Biochemist: The target is Mini-ribonuclease 3 from Eubacteriales: MIIPFFTVDLREASASVLAYIGDSVYELYVRCHVAEKFSTSSGKMHKHTIKYSSATSQAVAMRALEKELTEEEDKYYRRGRNSNPNSMSKNAAPADYMEATGFESLLGYLFLDNQNARMEYIISKAFEYIDSQNKG

The starting antibody Fv, numbered sequentially along each chain, is: VH: QVQLQESGPGLVKPSQTLSLTCSFSAFSLSVDFFQAGWIRQPSGKGLEWLAHIRSNDKTYYNPSLKSRLTISKDTSKNQVSLKITSVTAADTAVYFCAHLSFLLKSFVYWGQGTLVTVSS VL: DIQMTQSTSSLSASVGDRVTITCRASQSISNNLNWYQQKPGKAVKLLIYPASRLESGVPSRFSGSGSGTDYTLTISSLQQEDFATYFCQQSGGLPFTFGQGTKLEIK

This is the structural model for those sequences.
């Protein structure tokens, strides 16, 4: 896997930059998970992908994960959650959008800080929590 | 802190099967992107990757060991195991287990290693 | 199989020195290269992956560089705790393969 070089200081990166990167990284893992489990037409895989990548689902995962975070992880999650929104409240509950942005910011932090194993653990737990909510 | 601990027999006679177990703490093997494997190091020599296993039970083996290897996991015990059949003196080494990241394919967390000696 | 070559097996240096360790692949590995530190009686430590990015918690005096087939690990100001054996490893293809190691010793 070729990974783009990124030289922005993590402490200077805005919550928007972290969430922007985290969104892309999370989507890659979701698509790998869906392709491995469902191996169907691209249209059907897209429907499964949305189940994990929606703001509502990310919020479910983040709420369940909150107590598993380290102090530093919690800092980056809260930076994302508490960032100024770009007025996208029309399509999602404001609380879910804020949680999803926090989740993406957390993942962006872990990726850019080269904590790949921890990031993969967090993503896997997110999938478990999302799956359990859909069954319960 | 994620920790790995190898367990092995110490001494194995030639032609027998070597069995190794790796126990994980502070990290669950039930996660979707889990990968773990085994690397060995003969005394005073380099490192040799042997095998690794993914969360979906897909296995990968070093072809140089000609199917003598079997890797498995037990998620309920948080353990990964390796068997090496028909051992010879060439299999004498320190055996490490390690966590392999899914995306970047790096061995992130290692055990301290366990020495296995193959001797009559 | 992709062969990984560390041409220097042993290197002597003093605290404060700048040290460079080289690693060459038998074919291009597209920056899929990792660096590890090994000390006797201790777990192997991942330093750099891929190629030039430090693992979290690794001191900034460590750096990695290179591309294609040629890679280097640099320690900008050697400290007492840096005397160890250093391995490169390619992750561009199976089987994963390691360099022979470079032992960094006190001069």
């Amino acid at each position: 896997m070729i990974i783009p070089f990124f030289t922005v200081d993590l402490r200077e990166a805005s919550a928007s930059v972290l969430a922007y990167i985290g969104d892309s990284v999370y989507e890659l893992y979701v698509r790998c998970h869906v392709a491995e489990k469902f191996s169907t037409s691209s249209g059907k895989m897209h429907k499964h992908t949305i189940k994990y990548s929606s703001a509502t689902s990310q919020a479910v995962a983040m709420r369940a994960l909150e107590k598993e975070l380290t102090e530093e992880e919690d800092k980056y999650y809260r930076r994302g959650r508490n960032s100024n929104p770009n007025s996208m409240s029309k399509n999602a509950a404001p609380a879910d959008y804020m949680e999803a942005t926090g989740f993406e910011s957390l993942l962006g932090y872990l990726f850019l800080d080269n904590q790949n194993a921890r990031m993969e653990y967090i993503i896997s737990k997110a999938f478990e929590y999302i799956d359990s909510q859909n069954k319960g | 802190q994620v920790q790995l601990q190898e367990s092995g027999p110490g001494l194995v006679k030639p032609s027998q099967t070597l069995s190794l177990t790796c126990s994980f703490s502070a990290f669950s093997l039930s996660v979707d992107f889990f990968q773990a494997g085994w690397i060995r190091q003969p005394s005073g020599k380099g490192l040799e990757w042997l095998a690794h296993i993914r969360s979906n039970d897909k296995t990968y083996y070093n072809p140089s060991l000609k199917s003598r290897l079997t890797i498995s996991k037990d998620t309920s015990k948080n353990q990964v195991s390796l068997k090496i059949t028909s051992v010879t003196a060439a299999d004498t080494a320190v055996y490490f287990c390690a966590h392999l990241s899914f995306l970047l394919k790096s061995f992130v967390y290692w055990g301290q290693g366990t020495l296995v000696t193959v001797s009559s | 199989d992709i062969q990984m070559t560390q041409s220097t097996s042993s290197l002597s240096a003093s605290v404060g020195d700048r040290v460079t360790i080289t690693c060459r692949a038998s074919q291009s590995i597209s920056n899929n290269l990792n660096w590890y530190q090994q000390k006797p009686g201790k777990a192997v430590k991942l330093l750099i992956y891929p190629a030039s990015r430090l693992e979290s918690g690794v001191p900034s005096r460590f750096s990695g560089s290179g591309s294609g087939t040629d890679y280097t690990l640099t320690i900008s100001s050697l400290q007492q705790e840096d005397f160890a054996t250093y391995f490169c490893q390619q992750s561009g293809g199976l089987p994963f393969t390691f360099g022979q190691g470079t032992k960094l010793e006190i001069k």

Structural biologist: The structures and binding effects here may be plausible, but all are computed, not measured.

Biochemist: Does changing VH serine 101 to asparagine weaken or strengthen binding?

Structural biologist: It weakens predicted binding. Ser101, in CDR-H3, only grazes the target's Asn116 and Glu120. The longer amide may fit poorly there, but the mutant has no reliable pose to show that. Serine stays.

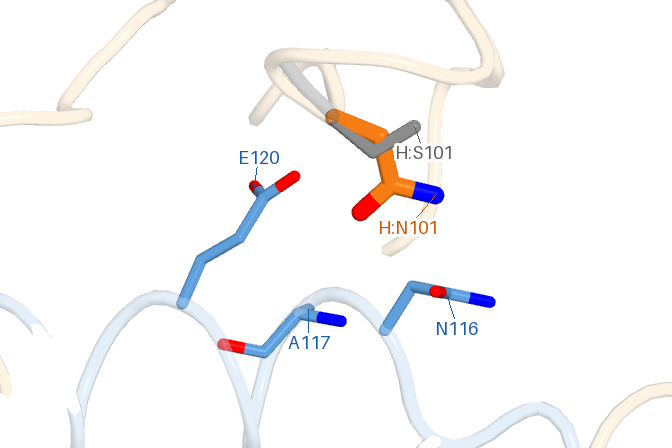
VH serine 101 (gray) to asparagine (orange), with target Asn116, Ala117 and Glu120 in blue. Throughout, dashed lines are the polar contacts of just the one model drawn; only those that persist from model to model count as bonds in the text.

Biochemist: Is it true that VH arginine 54 to leucine would leave binding unaffected?

Structural biologist: No, binding is expected to drop. Arg54, in CDR-H2, forms a salt bridge with target Glu36. The mutant can't be placed with confidence, but leucine has no charge, so losing that pairing is the likely cost. We keep arginine.

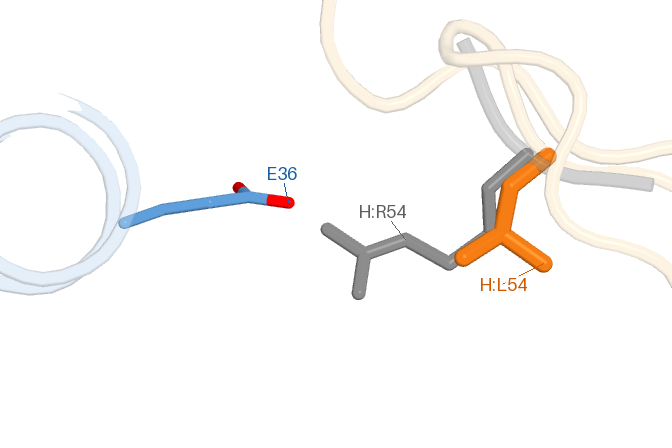
VH arginine 54 to leucine, with target Glu36.

Biochemist: Describe the change in predicted affinity from VH leucine 104 to phenylalanine.

Structural biologist: Predicted affinity rises. In CDR-H3, leucine lies against target Ile3 and Asn116, while phenylalanine meets Met1, Phe111 and Asn116. The larger ring may fill this partly hydrophobic patch better. Elsewhere, VL Arg53 gains a hydrogen bond to the backbone of target Leu112, though VH His99, VH Leu103 and VL Ser56 give up contacts. This becomes the best design so far.

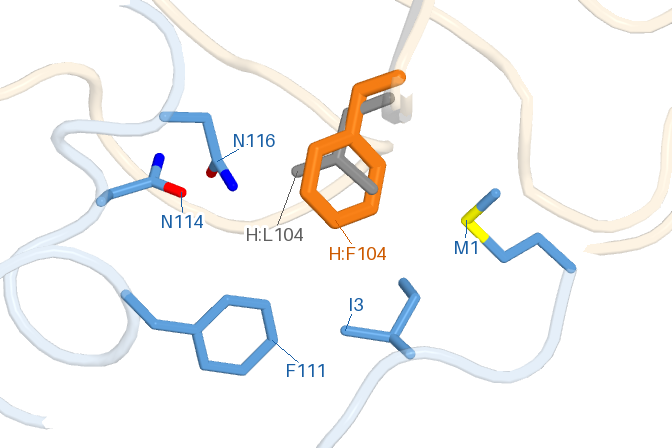
VH leucine 104 to phenylalanine, with target Met1, Ile3, Phe111 and Asn116.

Biochemist: What happens to binding if we go with VH phenylalanine 33 to glutamine?

Structural biologist: It gets far weaker in the prediction. Phe33, in CDR-H1, nestles against the target's Tyr29 and Phe127. A polar amide is probably a poor substitute among those aromatic rings, although the mutant's pose is too uncertain to inspect. Phenylalanine stays.

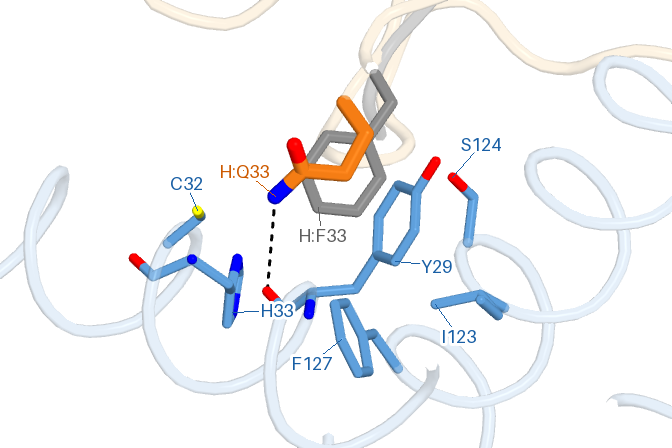
VH phenylalanine 33 to glutamine, with target residues including Tyr29 and Phe127.

Biochemist: Does VH serine 101 to threonine disrupt association with the target?

Structural biologist: No, association is predicted to be much stronger. Serine now just brushes target Glu120, whereas threonine hydrogen-bonds to Asn116 and rests against Ala117. Threonine keeps the hydroxyl and adds a methyl group, which may supply packing while holding that hydroxyl in place. The gain comes despite VH Asp32 losing its backbone hydrogen bond to target Ser124. We carry Thr101 forward with Phe104.

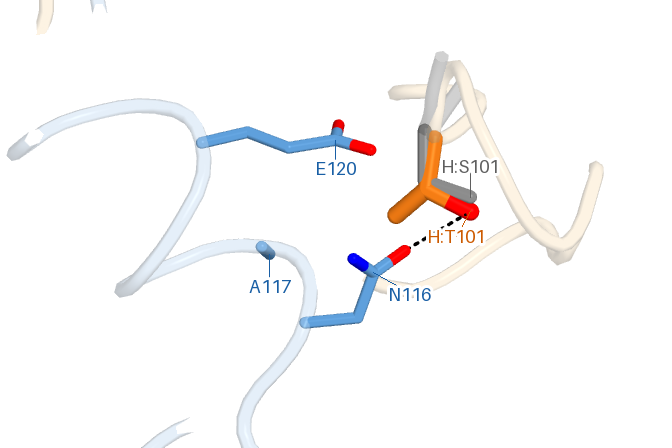
VH serine 101 to threonine, with target Asn116, Ala117 and Glu120.

Biochemist: What's the effect of VH threonine 101 to glycine on binding?

Structural biologist: Negative, as modelled. Glycine gives up the hydrogen bond to target Asn116 and the contact with Ala117, and hardly reaches Glu120. It may also loosen the loop. Gains elsewhere, including VH Leu103 against target Leu28, don't compensate, so threonine stays.

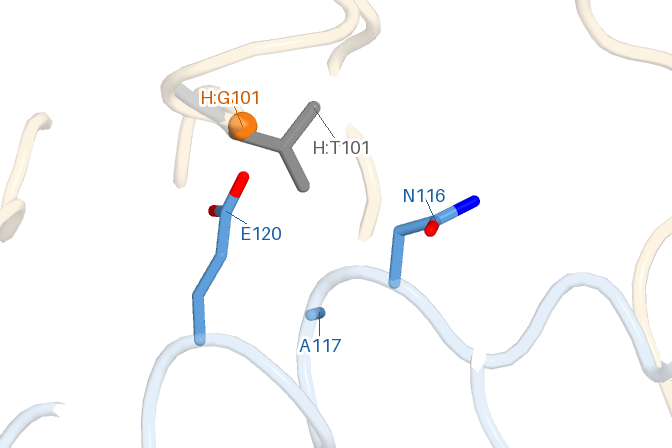
VH threonine 101 to glycine, with target Asn116, Ala117 and Glu120.

Biochemist: Does VH valine 31 to leucine weaken or strengthen binding?

Structural biologist: It strengthens computed binding. In the best design so far, this CDR-H1 valine only skims target Ser124, Lys125 and Glu128. Leucine settles against Tyr121, Ser124 and Lys125, presumably because its extra length reaches the helix surface. VH Asp32 also recovers its backbone hydrogen bond to target Ser124. Leu31 is carried forward.

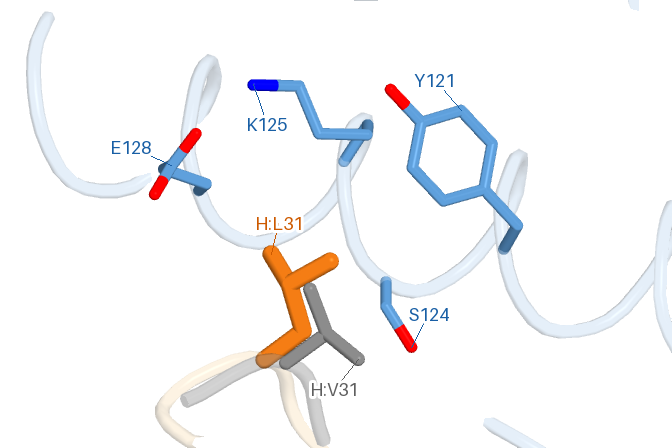
VH valine 31 to leucine, with target Tyr121, Ser124, Lys125 and Glu128.

Biochemist: Is it true that VL serine 56 to leucine would leave binding unaffected?

Structural biologist: Yes, predicted binding is essentially unaffected. Either side chain at this CDR-L2 position touches target Gln115. VL Arg53 loses hydrogen bonds to target Asn114 and the Phe111 backbone, with no evident net cost. With nothing gained, serine stays.

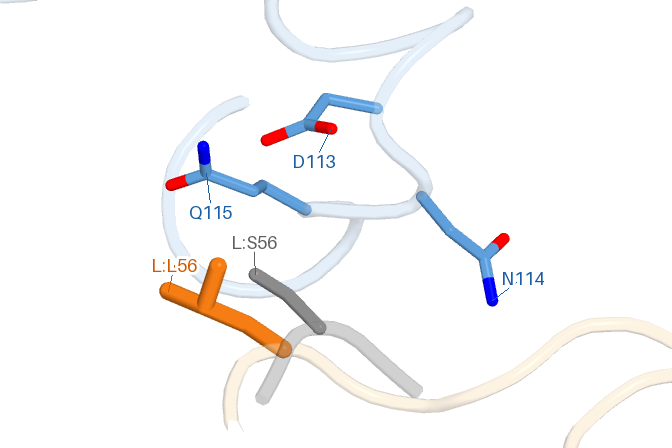
VL serine 56 to leucine, with target Asp113, Asn114 and Gln115.

Biochemist: How does predicted affinity change with VL tyrosine 49 to methionine?

Structural biologist: Predicted affinity falls. This framework tyrosine lies against target Asn114 and Asn116 and hydrogen-bonds to their backbones. Methionine preserves the packing and its own backbone's bond to Asn114, but loses the bonds to the target backbone, which probably explains the decline. A restored hydrogen bond from VL Ser56 to target Asp113 doesn't make up for it. We keep tyrosine.

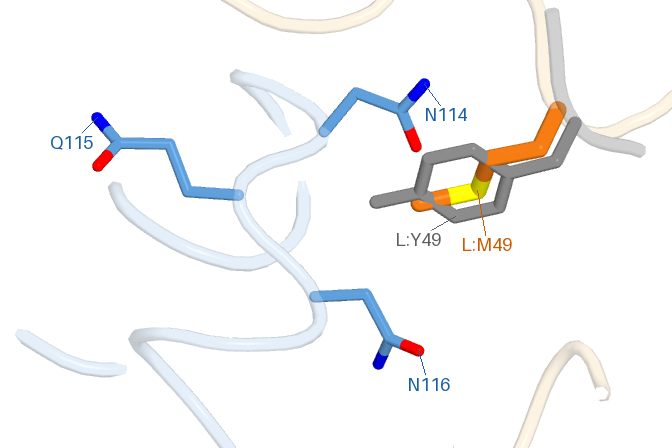
VL tyrosine 49 to methionine, with target Asn114, Gln115 and Asn116.

Biochemist: What happens if we go with VL serine 56 to arginine?

Structural biologist: Nothing really; modelled binding is roughly unchanged. Arginine leans on target Gln115 as serine does, and no salt bridge to nearby Asp113 appears. The position seems tolerant of both size and positive charge. Serine remains.

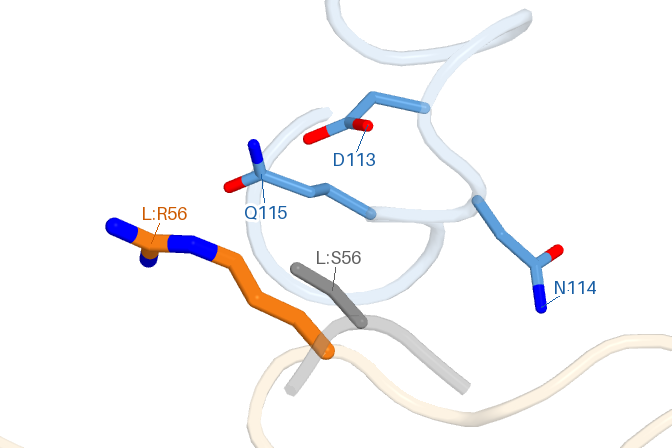
VL serine 56 to arginine, with target Asp113, Asn114 and Gln115.

Biochemist: Does VH tyrosine 109 to phenylalanine disrupt association?

Structural biologist: No, association is expected to stay about the same. Both rings at this CDR-H3 position contact target Ala117, suggesting that the hydroxyl adds little. VL Ser30 loses contact with target Ile2 without apparent penalty. Tyrosine stays.

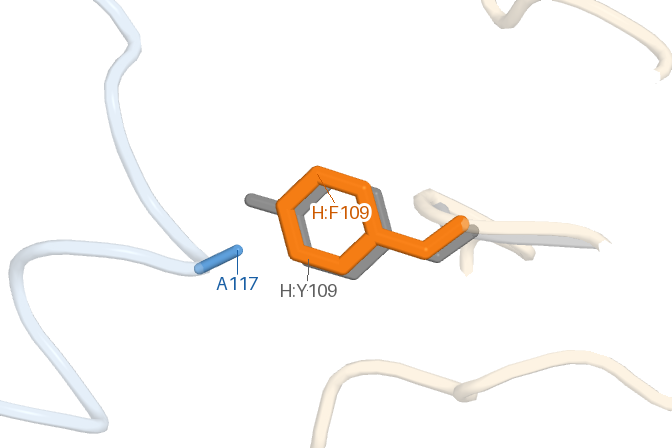
VH tyrosine 109 to phenylalanine, with target Ala117.

Biochemist: What's the effect of VH phenylalanine 104 to serine?

Structural biologist: Negative, by prediction. In the best design so far, the ring sits against target Ile3 and Asn116. Serine instead hydrogen-bonds to Asn116 through both side chain and backbone. VL Pro50 picks up target Ile3, while VL Ser30 and Arg53 lose contacts. The new polar bonds apparently can't replace hydrophobic bulk, so we keep phenylalanine.

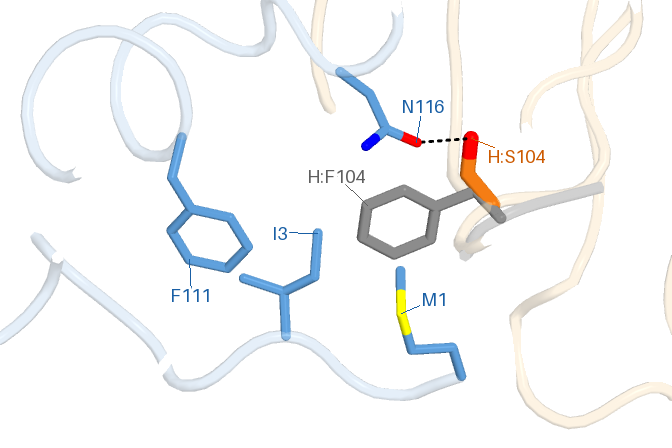
VH phenylalanine 104 to serine, with target Met1, Ile3, Phe111 and Asn116.

Biochemist: Does VH leucine 31 to histidine weaken or strengthen binding?

Structural biologist: It weakens expected binding. Histidine still meets target Tyr121 and Ser124 but trades Lys125 for Glu120, and VH Thr101 loses its hydrogen bond to target Asn116. Reach alone seems insufficient: a flat, polar ring may suit this surface less well than an aliphatic chain. Leucine stays.

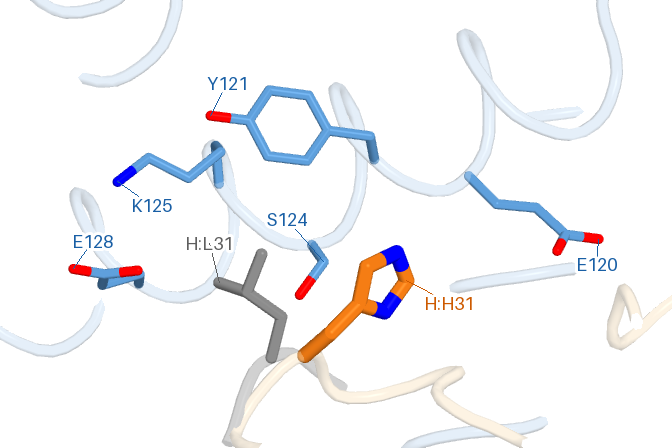
VH leucine 31 to histidine, with target Glu120, Tyr121, Ser124 and Lys125.

Biochemist: Is it true that VH phenylalanine 27 to serine would leave binding unaffected?

Structural biologist: No, computed binding drops. Phe27, in CDR-H1, rests against target Tyr121, whereas serine makes no lasting contact with the target. VH Thr101, VL Ser30 and VL Arg53 lose contacts too, so the ring may also help steady the overall fit. We retain it.

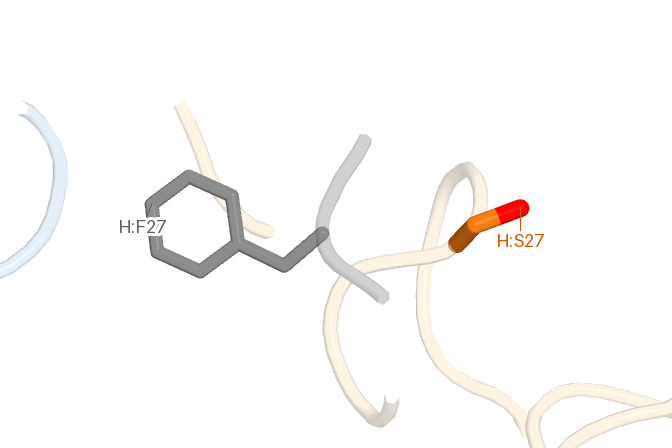
VH phenylalanine 27 to serine, with the previous binder superimposed on the mutant's pose.

Biochemist: Describe what VH leucine 103 to valine does to predicted affinity.

Structural biologist: Predicted affinity falls. Both residues, in CDR-H3, touch target Met1 and Tyr29 and hydrogen-bond through their backbone to Glu120, so the local contacts don't explain it. VH Thr101 does lose its bond to target Asn116, perhaps because the shorter, beta-branched valine shifts the loop. Leucine stays.

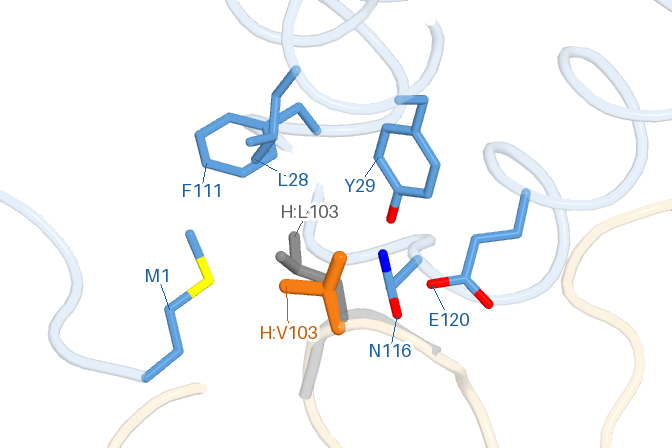
VH leucine 103 to valine, with target Met1, Tyr29, Asn116 and Glu120.

Biochemist: Which design comes out best overall?

Structural biologist: The one combining VH valine 31 to leucine, serine 101 to threonine and leucine 104 to phenylalanine. It is predicted to bind far better than the start, and its interface is modelled with confidence.

Its sequence is: VH: QVQLQESGPGLVKPSQTLSLTCSFSAFSLSLDFFQAGWIRQPSGKGLEWLAHIRSNDKTYYNPSLKSRLTISKDTSKNQVSLKITSVTAADTAVYFCAHLTFLFKSFVYWGQGTLVTVSS VL: DIQMTQSTSSLSASVGDRVTITCRASQSISNNLNWYQQKPGKAVKLLIYPASRLESGVPSRFSGSGSGTDYTLTISSLQQEDFATYFCQQSGGLPFTFGQGTKLEIK

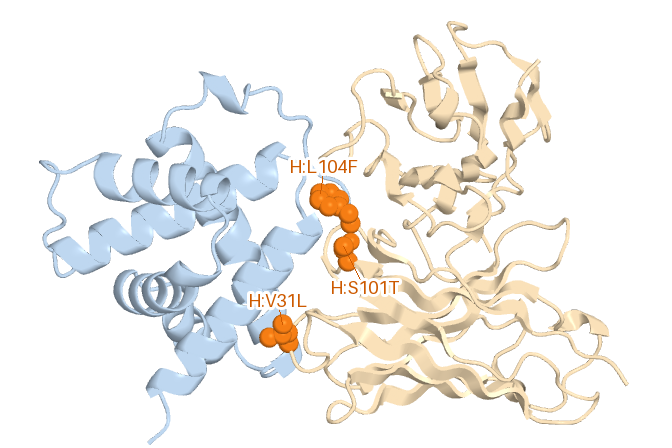
The final complex, with the target pale blue, the binder pale orange and the side chains that differ from the start as orange spheres.

Biochemist: So what does this target want from a binder?

Structural biologist: The predictions favor hydrophobic packing against its helices and N-terminus, supported by well-placed polar groups. The largest effects come at VH 33, where phenylalanine meets target Tyr29 and Phe127, and VH 101, where threonine engages target Asn116 and Ala117 and outperforms serine, asparagine and glycine. They also favor phenylalanine at VH 27 and 104, leucine at VH 31 and 103, arginine at VH 54 opposite target Glu36, and tyrosine at VL 49 against the backbone of target Asn114 and Asn116.

VL 56 tolerates leucine or arginine, and VH 109 can spare its hydroxyl. The changes to avoid, going by the predictions, are replacing the interface phenylalanines with smaller polar residues, shortening either leucine to valine, putting histidine at VH 31, and giving up the charge at VH 54 or the hydrogen-bonding side chain at VL 49.